# Designing a Minibinder for a Halobacterial NAD-Binding Protein

The target is an NAD-binding protein from Halobacteria, or possibly one domain of it.

Target sequence: MTRRTILRDTLARTAGPPTLLVVSDSHAGSMLASAFEPTADVRLVTDHRSAAGQLPDGVQVTVGDVTSLETLADAVDADAAVVALRRDRQAVLVTQLLRTHFDLETVVAVLNDPQRREAVADIATTVVCGSTLLATELRREIERSLPAFEPA

Starting binder, 91 residues: SIFKKLASMSDEEIEAFFAMYGPSIKARHAEVFKKVEAMSDEELEEEAEEMASPEYKAVVKKLISVAKSSGSSKLKKYIYLFILLFLAKHN

Here is the predicted structure of the unmutated complex.
């Protein structure tokens, strides 16, 4: 095989799936990483390996300060990112770095305080309020289990 | 994307970008990097030009120009590595 043919074959093996960057300090991030591992090149960035839980071998993990550009270096060739950090101020900062420094076009940010939604509205492509989702699911379960709480 | 953002950067900014992020790209794509190291600049330029769709030809031409003018063989290889990885994925 020529060097160019060998290069092309190698590139084809590594270029297939989209690359998803997950920046997280909780089990939500590791669960998401595990869910996408079969169909994506998943890169998990976290400040504590123990927060990652048990991960498939295909998930690449970087441990460090999640607000550091060095720790976020895998964003350079990522197709999309999810930011799911417990501290909303960190989530806003990391979202801003991914959008402005790394020029990622698709960044999904998870926030817990709905009042902070406006802080990322011009930055993130999608904002998910984790507290709203949790409250909605808990309300649904209570209403199903205890008819006395159902709305009219 | 960062690829298109690179087109708007100065030559010095592009060199700084690859000095900062090239090692990480190399570490994730070590097998591809070995193939890139084994190829001449002329072979790499020809491959990049052949792979580039019309949408990306201007960006690729600029990055090749920065690679050619660079005094660092390492930066040169990082630039070609990134071009080829991007084009293989996005055309």
């Amino acid at each position: 095989m020529t060097r160019r043919t060998i290069l092309r074959d190698t590139l084809a093996r590594t270029a297939g799936p989209p690359t998803l960057l997950v920046v997280s300090d909780s089990h939500a991030g590791s669960m998401l990483a595990s869910a996408f591992e079969p169909t994506a090149d998943v890169r998990l960035v976290t400040d504590h390996r123990s927060a990652a839980g048990q991960l498939p071998d295909g998930v690449q993990v970087t441990v460090g300060d999640v607000t550091s550009l060095e720790t976020l270096a895998d964003a350079v060739d990522a197709d999309a990112a999810v930011v799911a950090l417990r501290r909303d101020r960190q989530a806003v900062l990391v979202t801003q770095l991914l959008r402005t420094h790394f020029d990622l076009e698709t960044v999904v940010a998870v926030l817990n305080d709905p009042q902070r939604r406006e802080a990322v509205a011009d930055i993130a492509t999608t904002v998910v309020c984790g507290s709203t989702l949790l409250a909605t699911e808990l309300r649904r379960e209570i209403e199903r289990s205890l008819p006395a709480f159902e709305p009219a | 994307s960062i690829f298109k953002k690179l087109a708007s950067m100065s030559d010095e900014e592009i060199e700084a970008f690859f000095a900062m992020y090239g090692p990480s790209i190399k570490a994730r794509h070590a097998e591809v990097f070995k193939k890139v190291e084994a190829m001449s600049d002329e072979e790499l330029e020809e491959e990049a030009e052949e792979m580039a769709s019309p949408e990306y030809k201007a960006v690729v031409k600029k990055l090749i120009s920065v690679a050619k003018s660079s005094g660092s063989s390492k930066l040169k290889k990082y630039i070609y590595l990134f071009i080829l990885l991007f084009l293989a994925k996005h055309n």

The target's site includes an arginine-rich helix (R3 to T14), a hydrophobic patch around V76 and F102, and the acidic D74, D77 and D79.

All structures and outcomes here come from computation, not measurement. Each design modifies the working design, the best so far, and only improvements carry forward. Substituted residues belong to the binder, and the partners they touch to the target.

## 1. K35F, K89V

Problem: K35 rests against I6 and L7, while K89 hydrogen-bonds to P17 and T19 and pairs with D79. Are K35F and K89V a gain or a loss for binding?

Solution: A predicted loss. F35 adds contact with R3, but V89 reaches only A15. Losing lysine's polar bonds is the likely cost.

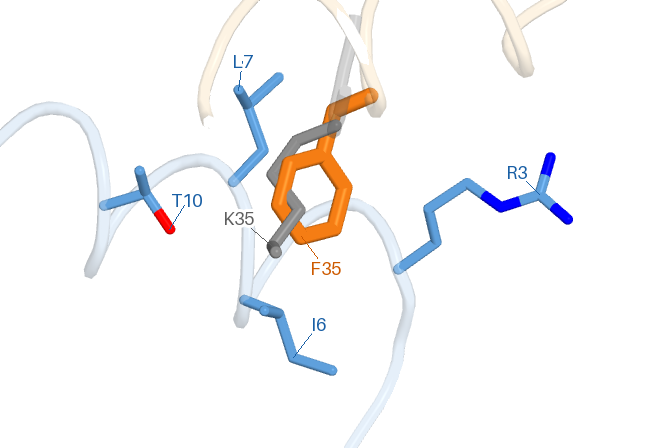
K35F, with the old side chain gray, the new one orange, and target R3, I6, L7 and T10 blue. Throughout, dashed lines are the polar contacts of just the one model drawn; the description keeps to bonds found in a majority of the models.

## 2. S1G, K5D, A38K, M51K

Problem: S1 bonds to D103 and E105, K5 to the T100 and H101 backbone, and A38 to R3; M51 touches L11. Which way, if any, do S1G, K5D, A38K and M51K move binding?

Solution: Sharply downward in the prediction, with no reliable placement of the binder. Repulsion may contribute, since D5 would lie near target D103, and K38 near target R3.

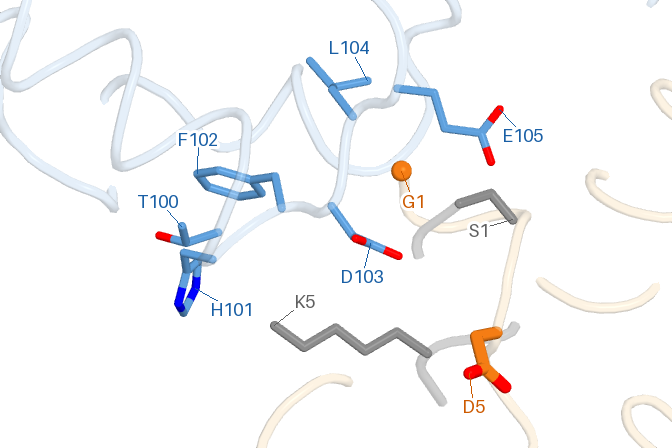
K5D and S1G, laid onto the earlier pose beside target T100 to E105.

## 3. I2R, E31Y

Problem: I2 touches F102, and E31 forms a salt bridge with R13. Do I2R and E31Y make a stronger or a weaker candidate?

Solution: Weaker, as modelled. R2 bonds to the backbone around V76, while Y31 touches only T10. The lost hydrophobic contact and salt bridge may both matter.

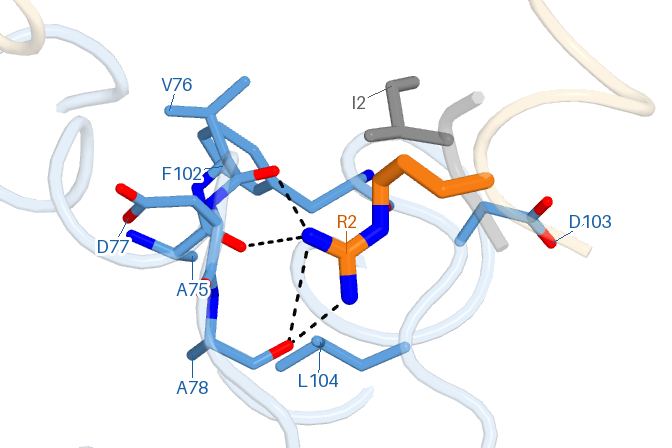
I2R near target A75, V76, A78 and F102.

## 4. A38V, L85I

Problem: A38's backbone bonds to R3, and L85 grazes L11 and T14. Would you call A38V with L85I a gain or a loss?

Solution: Neither; a predicted wash. Both new side chains only brush the target, which may explain the tolerance.

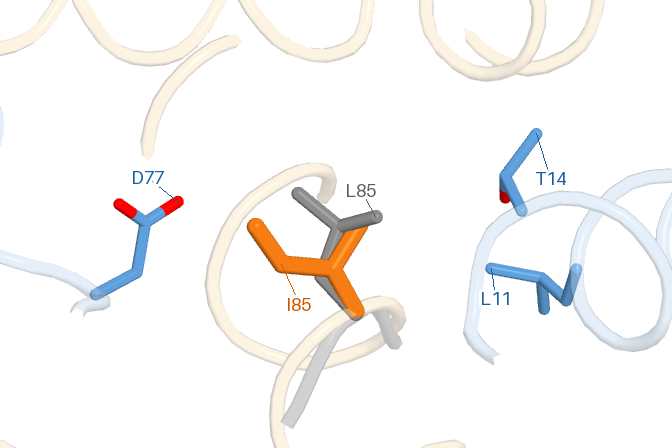
L85I near target L11, T14 and D77.

## 5. M39Y, K89M

Problem: M39 lies against R3, R4 and L7, and K89 pairs with D79. Where do M39Y and K89M take binding?

Solution: Far downward, by the computation. Y39 bonds to R3's backbone but leaves R4, and M89 finds no lasting partner. Removing the lysine's charge again looks costly.

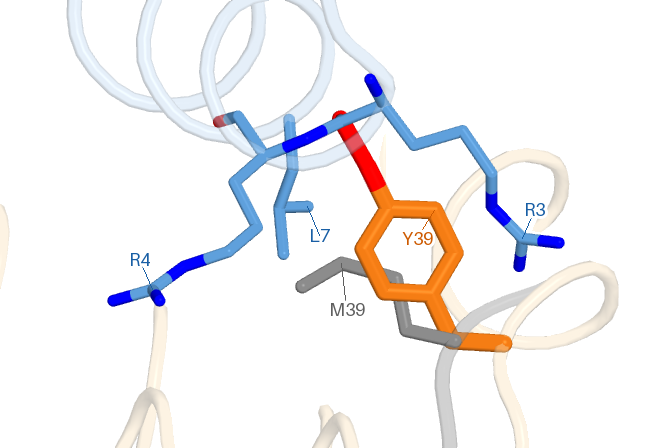
M39Y near target R3, R4 and L7.

## 6. V32F, M39W

Problem: V32 touches T10 and L11, and M39 touches R3, R4 and L7. Is the candidate stronger or weaker with V32F and M39W?

Solution: Weaker, the prediction says. Both rings keep those partners, but binder H29 loses its bond to D77 and binder K35 leaves L7. Their bulk may displace neighbours.

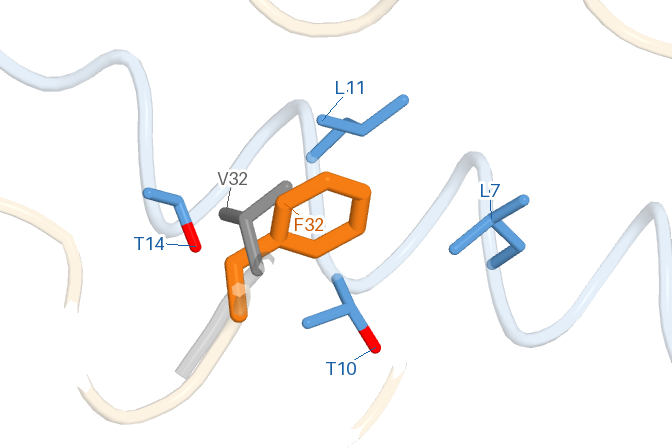
V32F near target L7, T10 and L11.

## 7. Y21H, I25L, L84F, A88Q

Problem: Y21 touches A73, V76 and F102 and bonds to H101; I25 meets V76; L84 and A88 meet L11. Are Y21H, I25L, L84F and A88Q a gain or a loss?

Solution: A predicted gain, and all four enter the working design. H21 adds L69, L25 shifts to D77, F84 adds L7, and Q88 stays on L11. Broader packing probably helps, though no substitution can be credited alone.

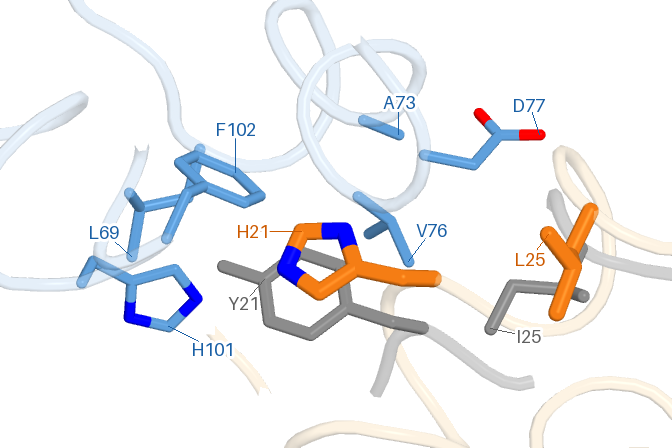
Y21H and I25L near target L69, A73, V76, D77 and H101.

## 8. I2L, K35V

Problem: I2 touches F102, and K35 now lies along I6, L7 and T10. In what direction do I2L and K35V move binding?

Solution: Upward, as computed, so both carry forward. L2 spans V76 and F102, while V35 keeps lysine's partners. Both largely nonpolar surfaces plausibly suit these aliphatic side chains.

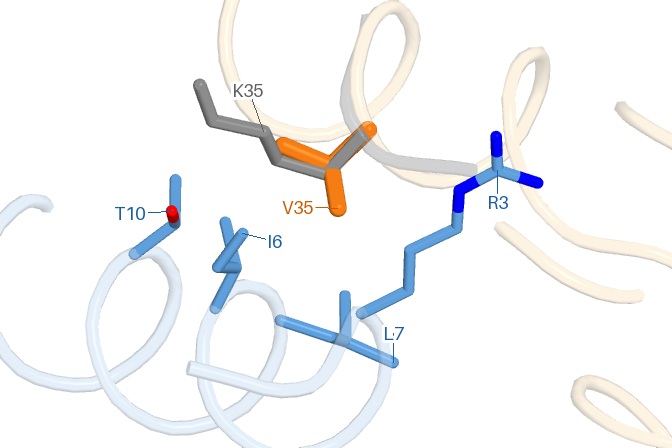
K35V near target I6, L7 and T10.

## 9. L2A, E50W

Problem: L2 covers V76 and F102, and E50 pairs with R4 and R8. Do L2A and E50W strengthen or weaken the candidate?

Solution: They are predicted to weaken it. A2 makes only a backbone bond to F102, and W50 leans on R8. Neither seems to replace the lost packing and salt bridges.

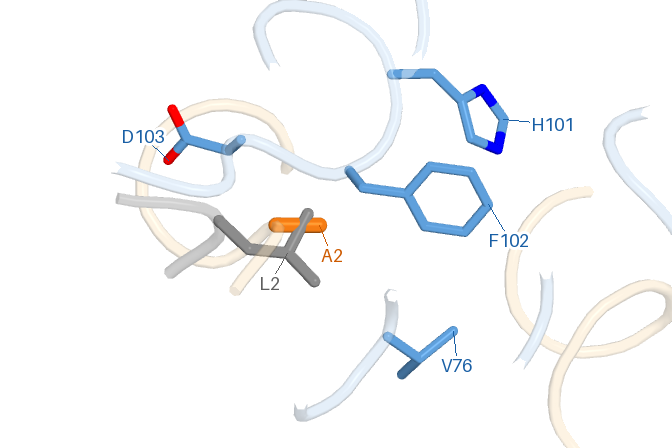
L2A near target V76 and F102.

## 10. S1L, H21V, V36Y, A38D

Problem: S1 bonds to D103 and E105, H21 to H101, and A38 to R3; V36 grazes L7. Do S1L, H21V, V36Y and A38D bring a gain or a loss?

Solution: A computed loss. L1 touches E105, Y36 meets L7 and D38 pairs with R3, but V21 gives up H101 and L69, and binder M39 leaves R4 and L7. These losses apparently outweigh the additions.

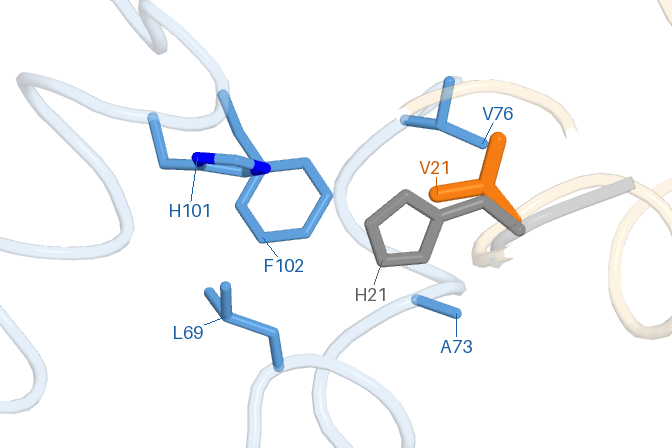
H21V near target L69, A73, V76 and H101.

## 11. L2V, F17W, E47A, K89R

Problem: L2 and F17 share V76 and F102; E47 pairs with R4 and R8, and K89 with D79. Which way do L2V, F17W, E47A and K89R send binding?

Solution: Steeply downward, as modelled. R89 preserves its salt bridge, but A47 can form none, V2 keeps only F102, and W17 only V76. Lost charge pairing and thinner packing probably combine.

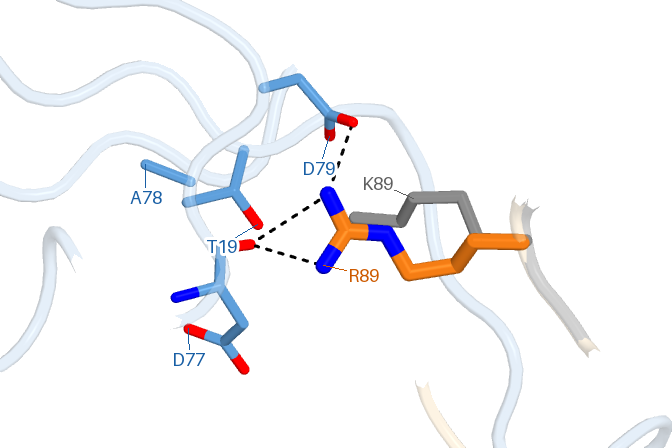
K89R near target T19, D77 and D79.

## 12. F17Y, E46D

Problem: F17 touches V76, H101 and F102, and E46 pairs with R4. Is a candidate with F17Y and E46D stronger or weaker?

Solution: Weaker, by prediction. Y17 bonds to H101's backbone but leaves V76 and F102, and D46 hardly reaches R4. The hydroxyl may redirect the ring, and aspartate seems too short.

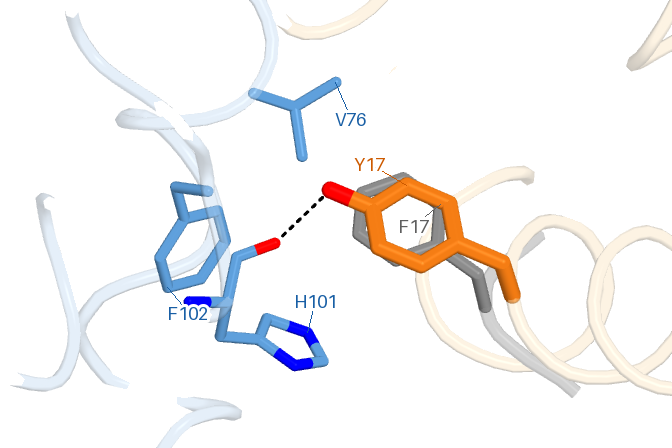
F17Y near target V76, H101 and F102.

## 13. L25S, A38D

Problem: L25 rests on D77, and A38's backbone bonds to R3. Are L25S and A38D a gain or a loss, in your view?

Solution: A large predicted loss, leaving the binding arrangement uncertain. Design 10 still docks with A38D, so suspicion falls on the small, polar serine, without proof.

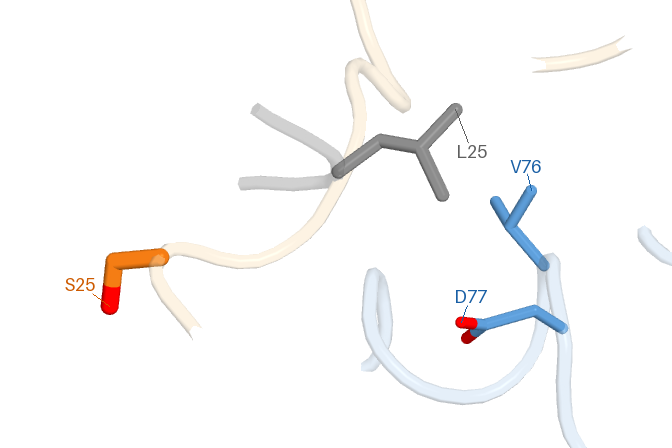
L25S, laid onto the earlier pose beside target V76 and D77.

## 14. S24Q, F33W

Problem: S24 hydrogen-bonds to D74, while F33 has no consistent partner. How do S24Q and F33W move binding, if at all?

Solution: Upward in the prediction, and both join the working design. Q24 keeps the bond and packs against A73 and D74, while binder R28 trades its D77 salt bridge for a bond to Q60. Glutamine's reach may help; W33 still lacks a partner but could act indirectly.

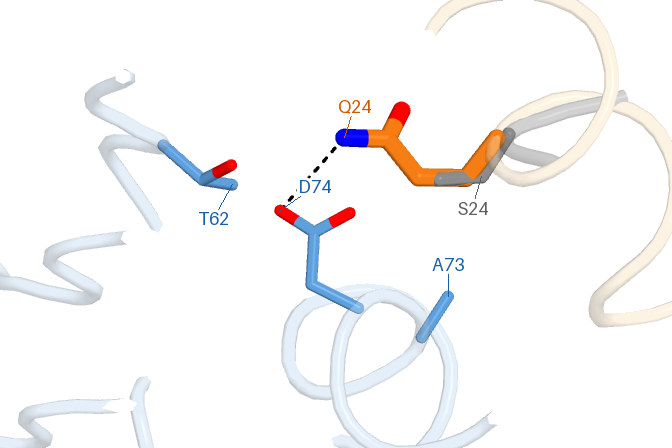
S24Q near target T62, A73 and D74.

## 15. E31L, E43D

Problem: E31 touches T10 and T14 and pairs with R13; E43 touches R3. Do E31L and E43D give a stronger or a weaker candidate?

Solution: Neither; predicted binding is about equal, and the working design stands. L31 keeps T14 and D43 shifts to R4, suggesting that the R13 salt bridge is dispensable.

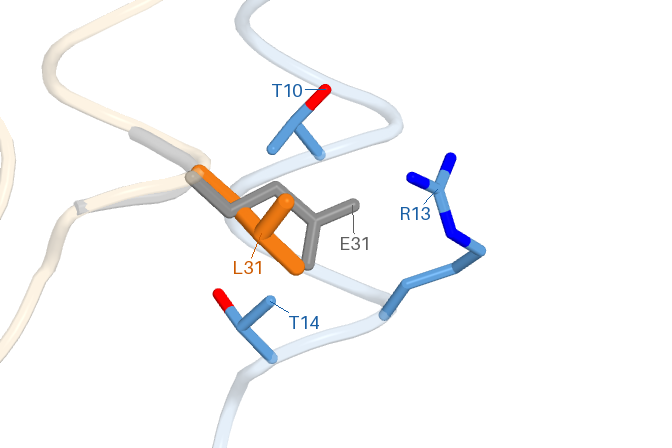
E31L near target T10, R13 and T14.

## 16. V36P, E46M

Problem: V36 brushes L7, and E46 pairs with R4. Would you expect a gain or a loss from V36P and E46M?

Solution: A large computed loss, with no trustworthy complex to inspect. Proline may break the binder's third helix, and methionine cannot form the salt bridge.

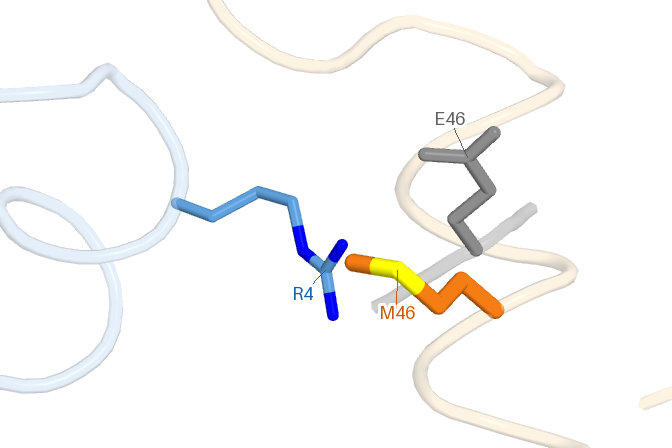
E46M, laid onto the earlier pose beside target R4.

## 17. L25E, F82Y

Problem: L25 lies against D77, and F82 against V76. In what direction do L25E and F82Y push binding?

Solution: Far downward, as predicted, and the binder's position is unresolved. E25 would face the target's acidic D74 and D77, making repulsion plausible, though Y82 may contribute.

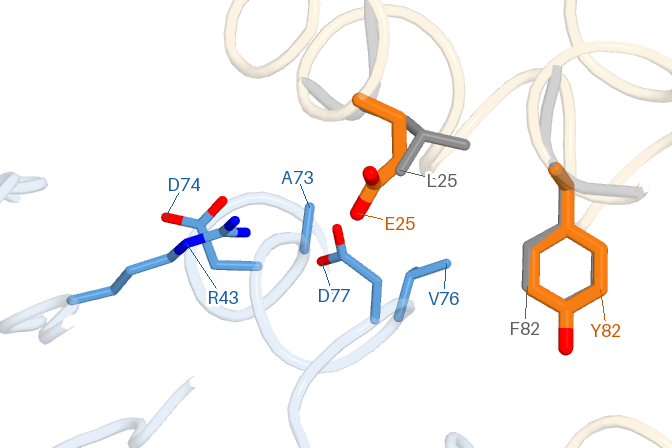
L25E and F82Y, laid onto the earlier pose beside target D74, V76 and D77.

## 18. L2I, Q24S

Problem: L2 spans V76 and F102, and Q24 meets A73 and D74. Do the reversions L2I and Q24S leave a stronger or a weaker candidate?

Solution: Weaker, as computed. I2 touches only F102, S24 keeps only its hydrogen bond, and binder R28 leaves Q60. This supports the value of L2, Q24 or both.

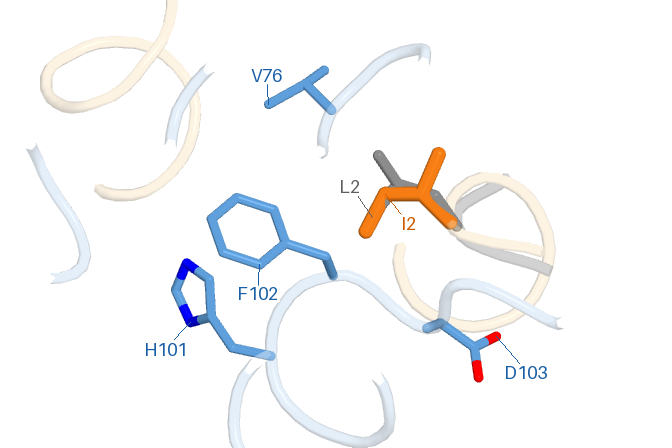
L2I near target V76 and F102.

## The resulting binder

Design 14 is the best overall, with predicted binding far better than the start. It carries I2L, Y21H, S24Q, I25L, F33W, K35V, L84F and A88Q.

Final sequence: SLFKKLASMSDEEIEAFFAMHGPQLKARHAEVWKVVEAMSDEELEEEAEEMASPEYKAVVKKLISVAKSSGSSKLKKYIYLFIFLFLQKHN

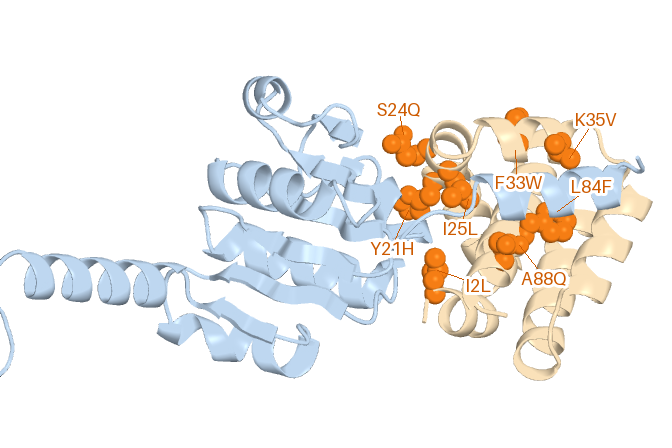
The final complex, with the target pale blue, the binder pale orange, and side chains that differ from the start as orange spheres.

## What this target wants

Because substitutions come in groups, individual preferences are inferences. Around target V76 and F102, the predictions favor binder leucine at 2, phenylalanine at 17 and a hydrogen-bonding histidine at 21. Along the target's acidic stretch, they favor glutamine at 24, leucine at 25 and a positive charge at 89. On the target's first helix, they favor nonpolar binder residues V32, V35, M39 and F84 against the leucines, and glutamates at 46, 47 and 50 against the arginines.

The predictions disfavor binders with acids at 5 or 25, smaller side chains at 2, 21 or 25, bulky rings at 32 or 39, proline at 36, or no charge at 89.